# Designing a nanobody against Immunity protein 50

Target, Immunity protein 50 from Sphingomonadales: MSGEKHPKLENVDLDTSYVLGVIYDDVSLTLEMDFHLLEGHPRFEHTDAEEGCYRKGFIRFSDMEDLRLKKTRAADSADLDLSVIESATLDGEYFHMLGGWGEIELTASSIRIAID

Starting nanobody, numbered sequentially along the chain: EVQLVESGGGLVQPGGSLRLSCAASGRTSSILLMAWYRQAPGKGRELVAGIDFAGDTEYADSVKGRFTISRDNAKNTLYLQMNSLRPEDTAVYYCAASNRIPLVGNPYAESYMKYWGQGTLVTVSS

Structure prediction before any mutation:
């Protein structure tokens, strides 16, 4: 279904969110996140801060296929902010992310998103 | 679960060399970081060297140029080659591993390590 978005990502801008950590535990991958919330999100709070509304949480992928983790090597990352996301796409079961840390690519039949 | 078992400790004279090994077993495919820590008598435990799944390494300043961390993925074994040993290198050496990489702060903070070996004693003395 073209254009369909995960319900928990309604009014969340992943490309301006941050990835704070990567946890790989057995058959699951968890991204620790600082989610950029937009107006209309249930957890959105108005703030005078110019950077916007952020809330910690996670994305957990389970029942994964074709997991690829590619880390930016230390020689190439000396001045990078590893938590910055360049692009992130969640399209059905397919997830792809590029950022300062590197690249994550996977297909998962179980995706759980939690925002604090 | 992951189990870690160190070996290779012993008594060595100043200026000597020693190679530590850490065999990992269990769910080793989930390990993203491995490291050596050491604890001298009466002191806190400190990072010696770390290596991640991509092969990037980190060393404590006190061991740079003398110690080399390496990993044999086929054997799931972590190594620490220790050259030019000094009496102040005397400590119990611990192998540690984590399935987590924090992307802010110090990824080798002791509190982030999930799995620990029981340690192997290295004594550098004449």

All structures are computer models, and binding effects are predicted by scoring them, not measured.

## Design 1: Ile101

Arginine in place of the nanobody's Ile101, in CDR3, lowers predicted affinity, so the starting sequence remains the current lead. Ile101 forms a backbone hydrogen bond with target Val22, whereas the mutant cannot be placed reliably. A long, charged side chain may disturb that pairing.

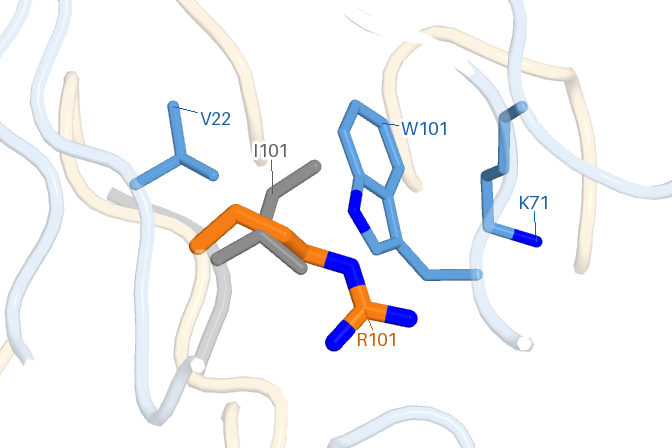
Arginine (orange) in place of Ile101 (gray), with target Val22, Lys71 and Trp101 (blue). These views use one predicted model apiece and draw its polar contacts as dashes; the text follows the consensus of the predictions, so the two can differ.

## Design 2: Leu32

Valine in place of Leu32, in CDR1, is far inferior by the score. Leucine rests against target Tyr24. Valine yields no dependable pose, perhaps because it is too short to cover this aromatic surface.

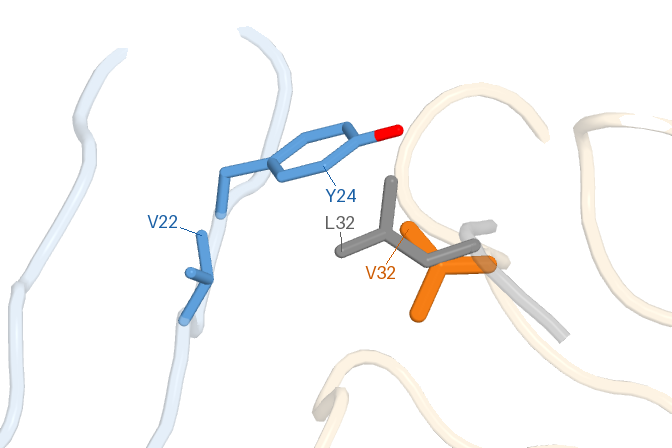
Valine in place of Leu32, with target Val22 and Tyr24.

## Design 3: Asp56

With glutamate in place of Asp56, in CDR2, predicted affinity is lower. Aspartate forms salt bridges with target Lys71 and Arg73, lies against Arg73 and Ala74, and hydrogen-bonds to the Ala74 backbone. Glutamate keeps only the Ala74 packing. The charge is unchanged, so the extra methylene probably misplaces the carboxylate.

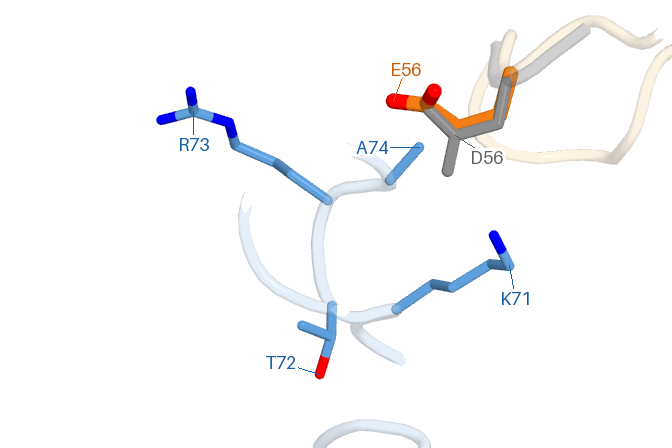
Glutamate in place of Asp56, with target Lys71 through Ala74.

## Design 4: Gly55 and Leu103

Arginine in place of Gly55 (CDR2) and lysine in place of Leu103 (CDR3) give much lower predicted affinity. Gly55 only grazes target Arg73, but Leu103 nestles among target Val19, Leu20, Leu82 and Trp101 and pairs backbones with Leu20. No convincing pose emerges. Charge in that hydrophobic pocket is a plausible cause, though the mutations' effects cannot be separated.

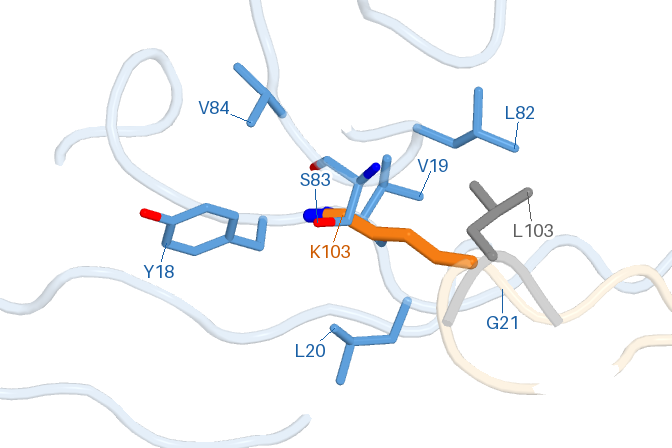
Lysine in place of Leu103, overlaid on the current lead's pose, with target Val19, Leu20 and Leu82.

## Design 5: Arg100 and Ile101

Serine in place of Arg100 plus threonine in place of Ile101 is far inferior by the score. In CDR3, Arg100 leans on target Ile23 and forms a salt bridge with target Glu32, beside Ile101's backbone bond. The mutant's placement is uncertain, and either smaller, polar side chain could be responsible.

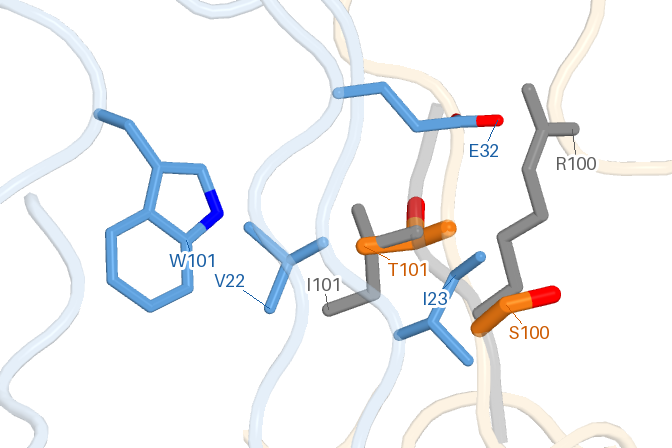
Serine and threonine in place of Arg100 and Ile101, with target Val22, Ile23 and Glu32.

## Design 6: Ser30

Isoleucine in place of Ser30, in CDR1, leaves predicted affinity about the same and is not kept. Serine touches target Tyr24, and the bulkier isoleucine also reaches Asp25, with no evident benefit.

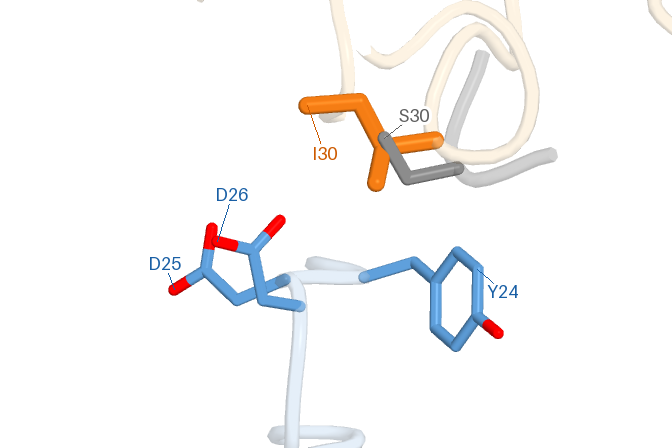
Isoleucine in place of Ser30, with target Tyr24, Asp25 and Asp26.

## Design 7: Ser29 and Asp56

Phenylalanine in place of Ser29 (CDR1), with asparagine in place of Asp56, is inferior by the score. Ser29 merely brushes target Tyr24, while Asp56 pairs with target Lys71 and Arg73. Neutral asparagine cannot form those salt bridges, but the new pose is unreliable and phenylalanine may also contribute.

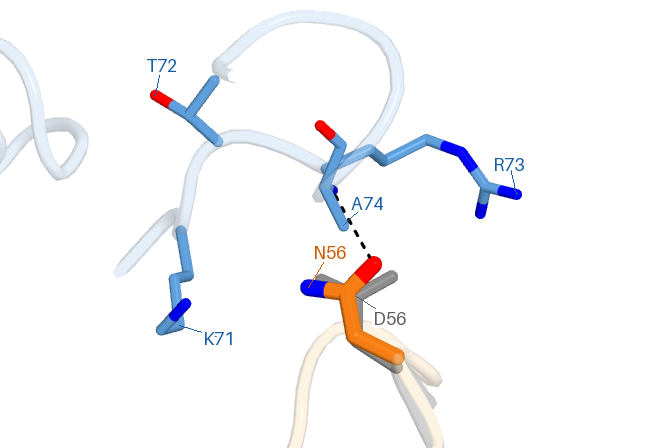
Asparagine in place of Asp56, with target Lys71 through Ala74.

## Design 8: Ser29

Glutamate in place of Ser29 scores about level with the current lead, which stands. A marginal contact with target Tyr24 gives way to a negative charge near target Asp26. Any repulsion appears to cost little.

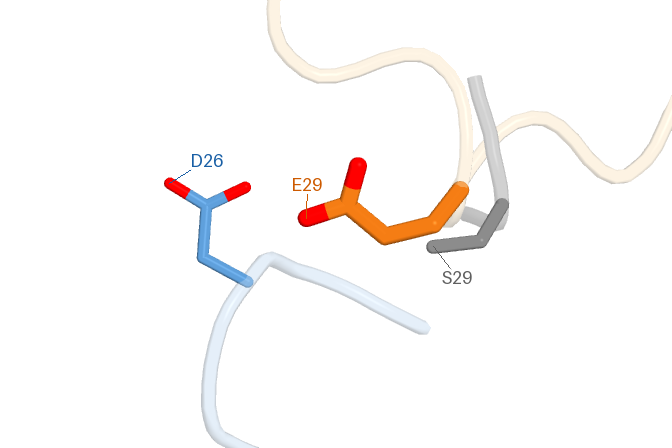
Glutamate in place of Ser29, with target Asp26.

## Design 9: Asp56

Predicted affinity is lower with glutamine in place of Asp56. The amide keeps the packing and hydrogen bond at target Ala74 but loses the salt bridges, and the nanobody's Phe53 parts from target Trp101. Hydrogen bonding alone seems a poor substitute for a well-placed charge.

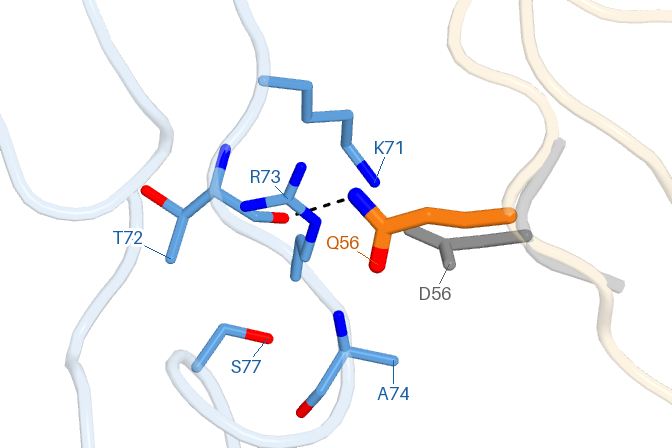
Glutamine in place of Asp56, with target Lys71, Arg73 and Ala74.

## Design 10: Ser30 and Met34

Methionine in place of Ser30 and glutamate in place of Met34, both in CDR1, are together superior by the score, and this design becomes the current lead. Flexible Met30 extends serine's contact with target Tyr24 to Asp25. Position 34 has no consistent target contact before or after. Neither mutation can be credited alone, especially as isoleucine made the same contacts without a gain.

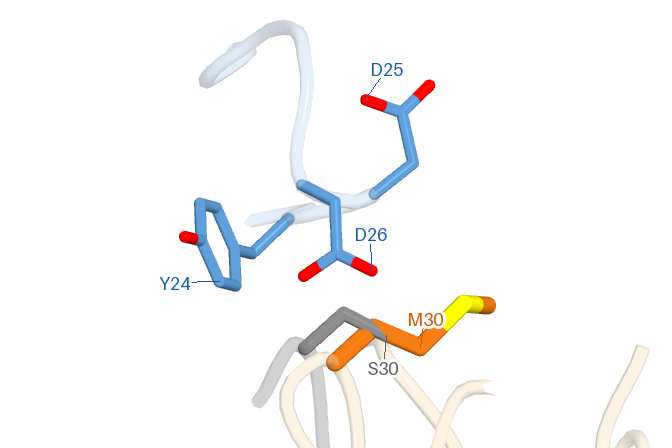
Methionine in place of Ser30, with target Tyr24, Asp25 and Asp26.

## Design 11: Leu32

Phenylalanine in place of Leu32 gives higher predicted affinity and joins the current lead. Leucine meets only target Tyr24, whereas the ring also reaches Val22 and Leu69. Together with valine's poor showing, this suggests a hydrophobic patch that a larger side chain fills better.

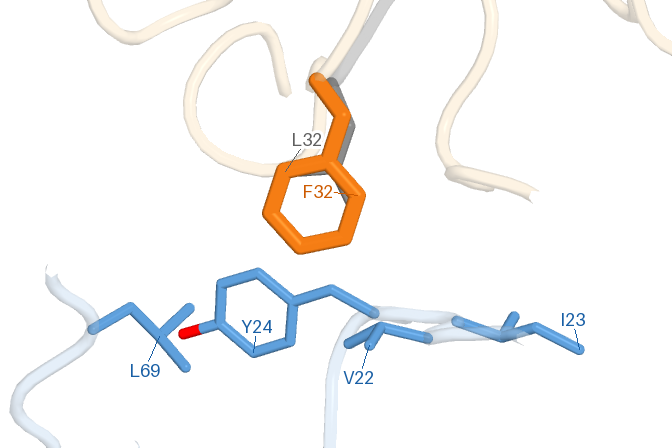
Phenylalanine in place of Leu32, with target Val22, Tyr24 and Leu69.

## Design 12: Met30

Threonine in place of Met30 is inferior by the score. In the current lead, methionine now lies against target Asp25 and Asp26. The shorter, branched threonine touches these and Tyr24 too, so the contacts do not explain the loss.

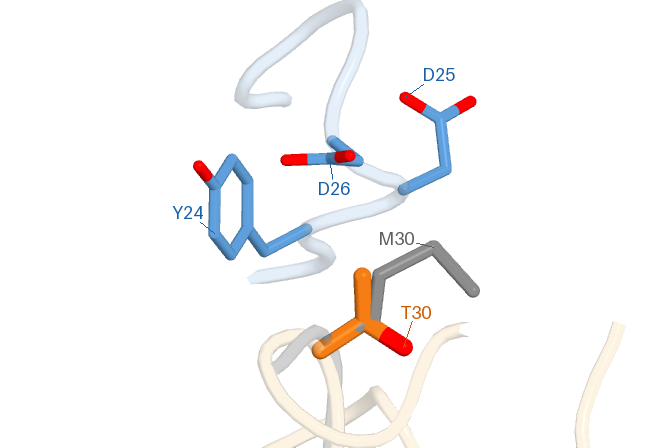
Threonine in place of Met30, with target Tyr24, Asp25 and Asp26.

## Design 13: Met30 and Ala54

Combining threonine in place of Met30 with serine in place of Ala54 (CDR2) lowers predicted affinity. Position 30 trades target Asp25 for Tyr24 and keeps Asp26, while serine, like alanine, sits against target Lys71. Threonine alone was already unfavorable, so serine need not be at fault.

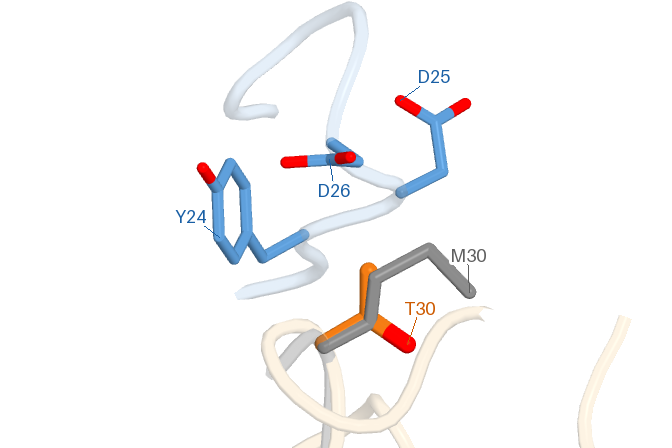
Threonine in place of Met30 in the double mutant, with target Tyr24 through Asp26.

## Design 14: Asp56

Leucine in place of Asp56 is far inferior by the score. It still touches target Ala74, but the salt bridges, Arg73 packing and hydrogen bond disappear. Leucine branches like aspartate but is nonpolar, suggesting that the carboxylate itself matters.

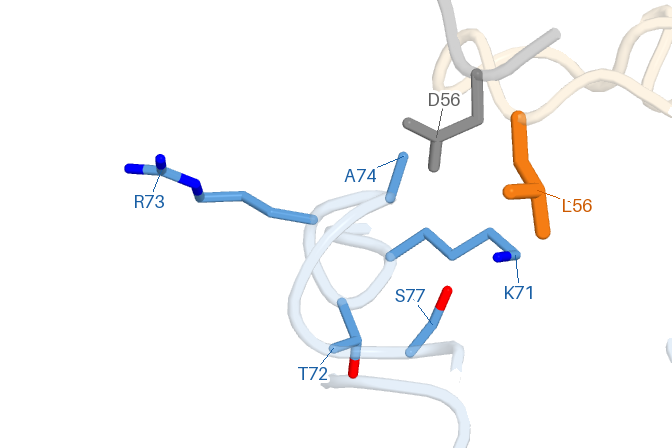
Leucine in place of Asp56, with target Lys71, Arg73 and Ala74.

## Design 15: Leu103

With aspartate in place of Leu103, predicted affinity is much lower. Leucine occupies the target pocket of Val19, Leu20, Leu82 and Trp101, while the mutant has no trustworthy pose. Burying a charge there is probably costly, which also fits the design containing lysine.

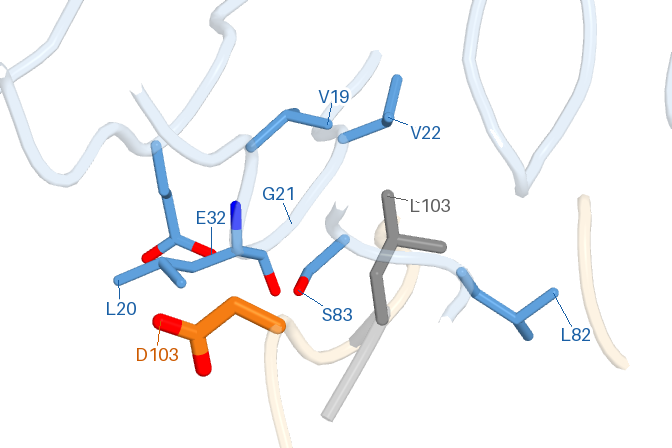
Aspartate in place of Leu103, overlaid on the current lead's pose, with target Val19, Leu20 and Leu82.

## Design 16: Phe53

Tyrosine in place of Phe53, in CDR2, proves inferior by the score. Phenylalanine presses against target Lys71 and Trp101. Tyrosine holds no lasting contact, and the nanobody's Asp56 loses its packing against target Arg73. The site may not accommodate the added hydroxyl.

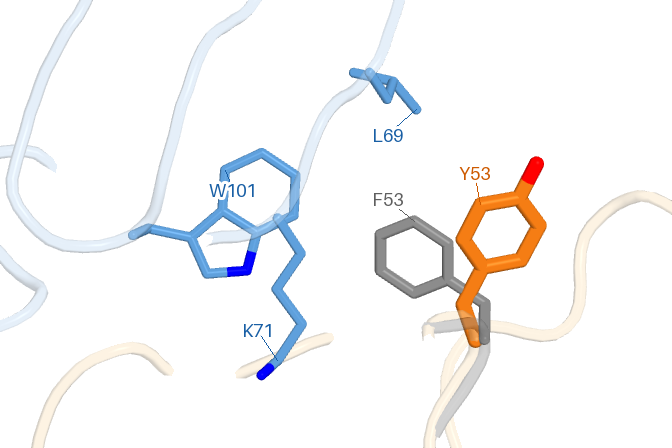
Tyrosine in place of Phe53, with target Leu69, Lys71 and Trp101.

## Design 17: Tyr112

With glutamate in place of Tyr112, in CDR3, predicted affinity is higher, and the mutation enters the current lead. Neither the aromatic ring nor the acid engages the target consistently, so contacts leave the gain unexplained.

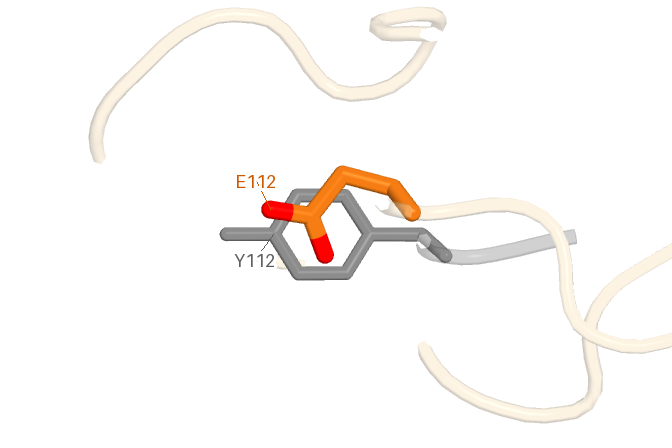
Glutamate in place of Tyr112, with no target residue near enough to show.

## Design 18: Arg27

Asparagine in place of Arg27, in CDR1, leaves the score essentially unchanged and is not adopted. Arginine's salt bridge with target Asp26 vanishes and no stable contact replaces it, suggesting that this ion pair contributes little.

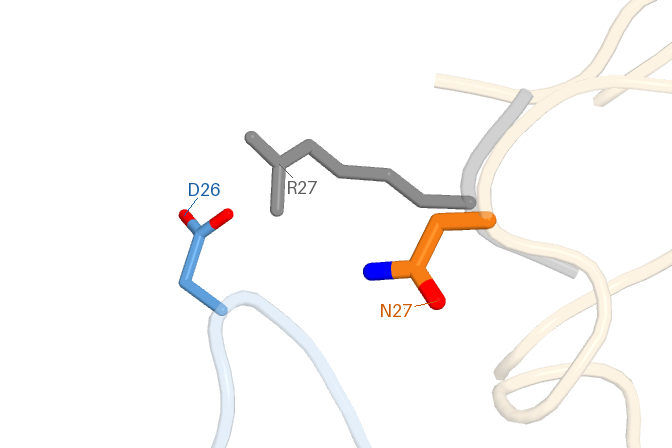
Asparagine in place of Arg27, with target Asp26.

## What the predictions favor

Design 17 is the best overall, with far higher predicted affinity than the start. It carries methionine in place of Ser30, phenylalanine in place of Leu32, and glutamate in place of both Met34 and Tyr112.

Final sequence: EVQLVESGGGLVQPGGSLRLSCAASGRTSMIFLEAWYRQAPGKGRELVAGIDFAGDTEYADSVKGRFTISRDNAKNTLYLQMNSLRPEDTAVYYCAASNRIPLVGNPYAESEMKYWGQGTLVTVSS

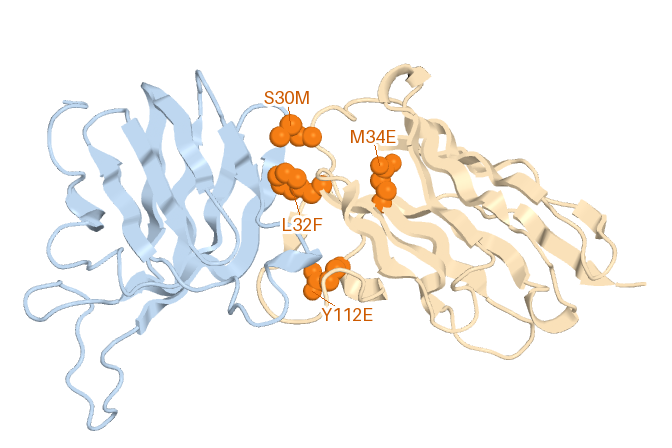
The final complex, with the target pale blue, the nanobody pale orange and the mutated side chains as orange spheres.

In this confidently modelled interface, CDR3 runs along a target strand: Asn99, Ile101 and Leu103 pair backbones with target Tyr24, Val22 and Leu20, respectively. The predictions favor hydrophobic side chains at nanobody positions 101 and 103. Arg100 adds a salt bridge to target Glu32, though its individual value is untested.

In CDR2, they favor the short, acidic Asp56 beside target Lys71 and Arg73, and Phe53's plain ring against target Trp101. The nanobody's Asp52, never varied, also pairs with Lys71. In CDR1, they favor the large Phe32 against target Val22, Ile23, Tyr24 and Leu69, and methionine over threonine at position 30. Nanobody positions 27 and 29 appear more tolerant, while Glu34 and Glu112 have no clear role at the interface.

The predictions argue against giving the nanobody a charge at 101 or 103, a smaller residue at 32, a hydroxyl at 53, or a longer or neutral side chain at 56.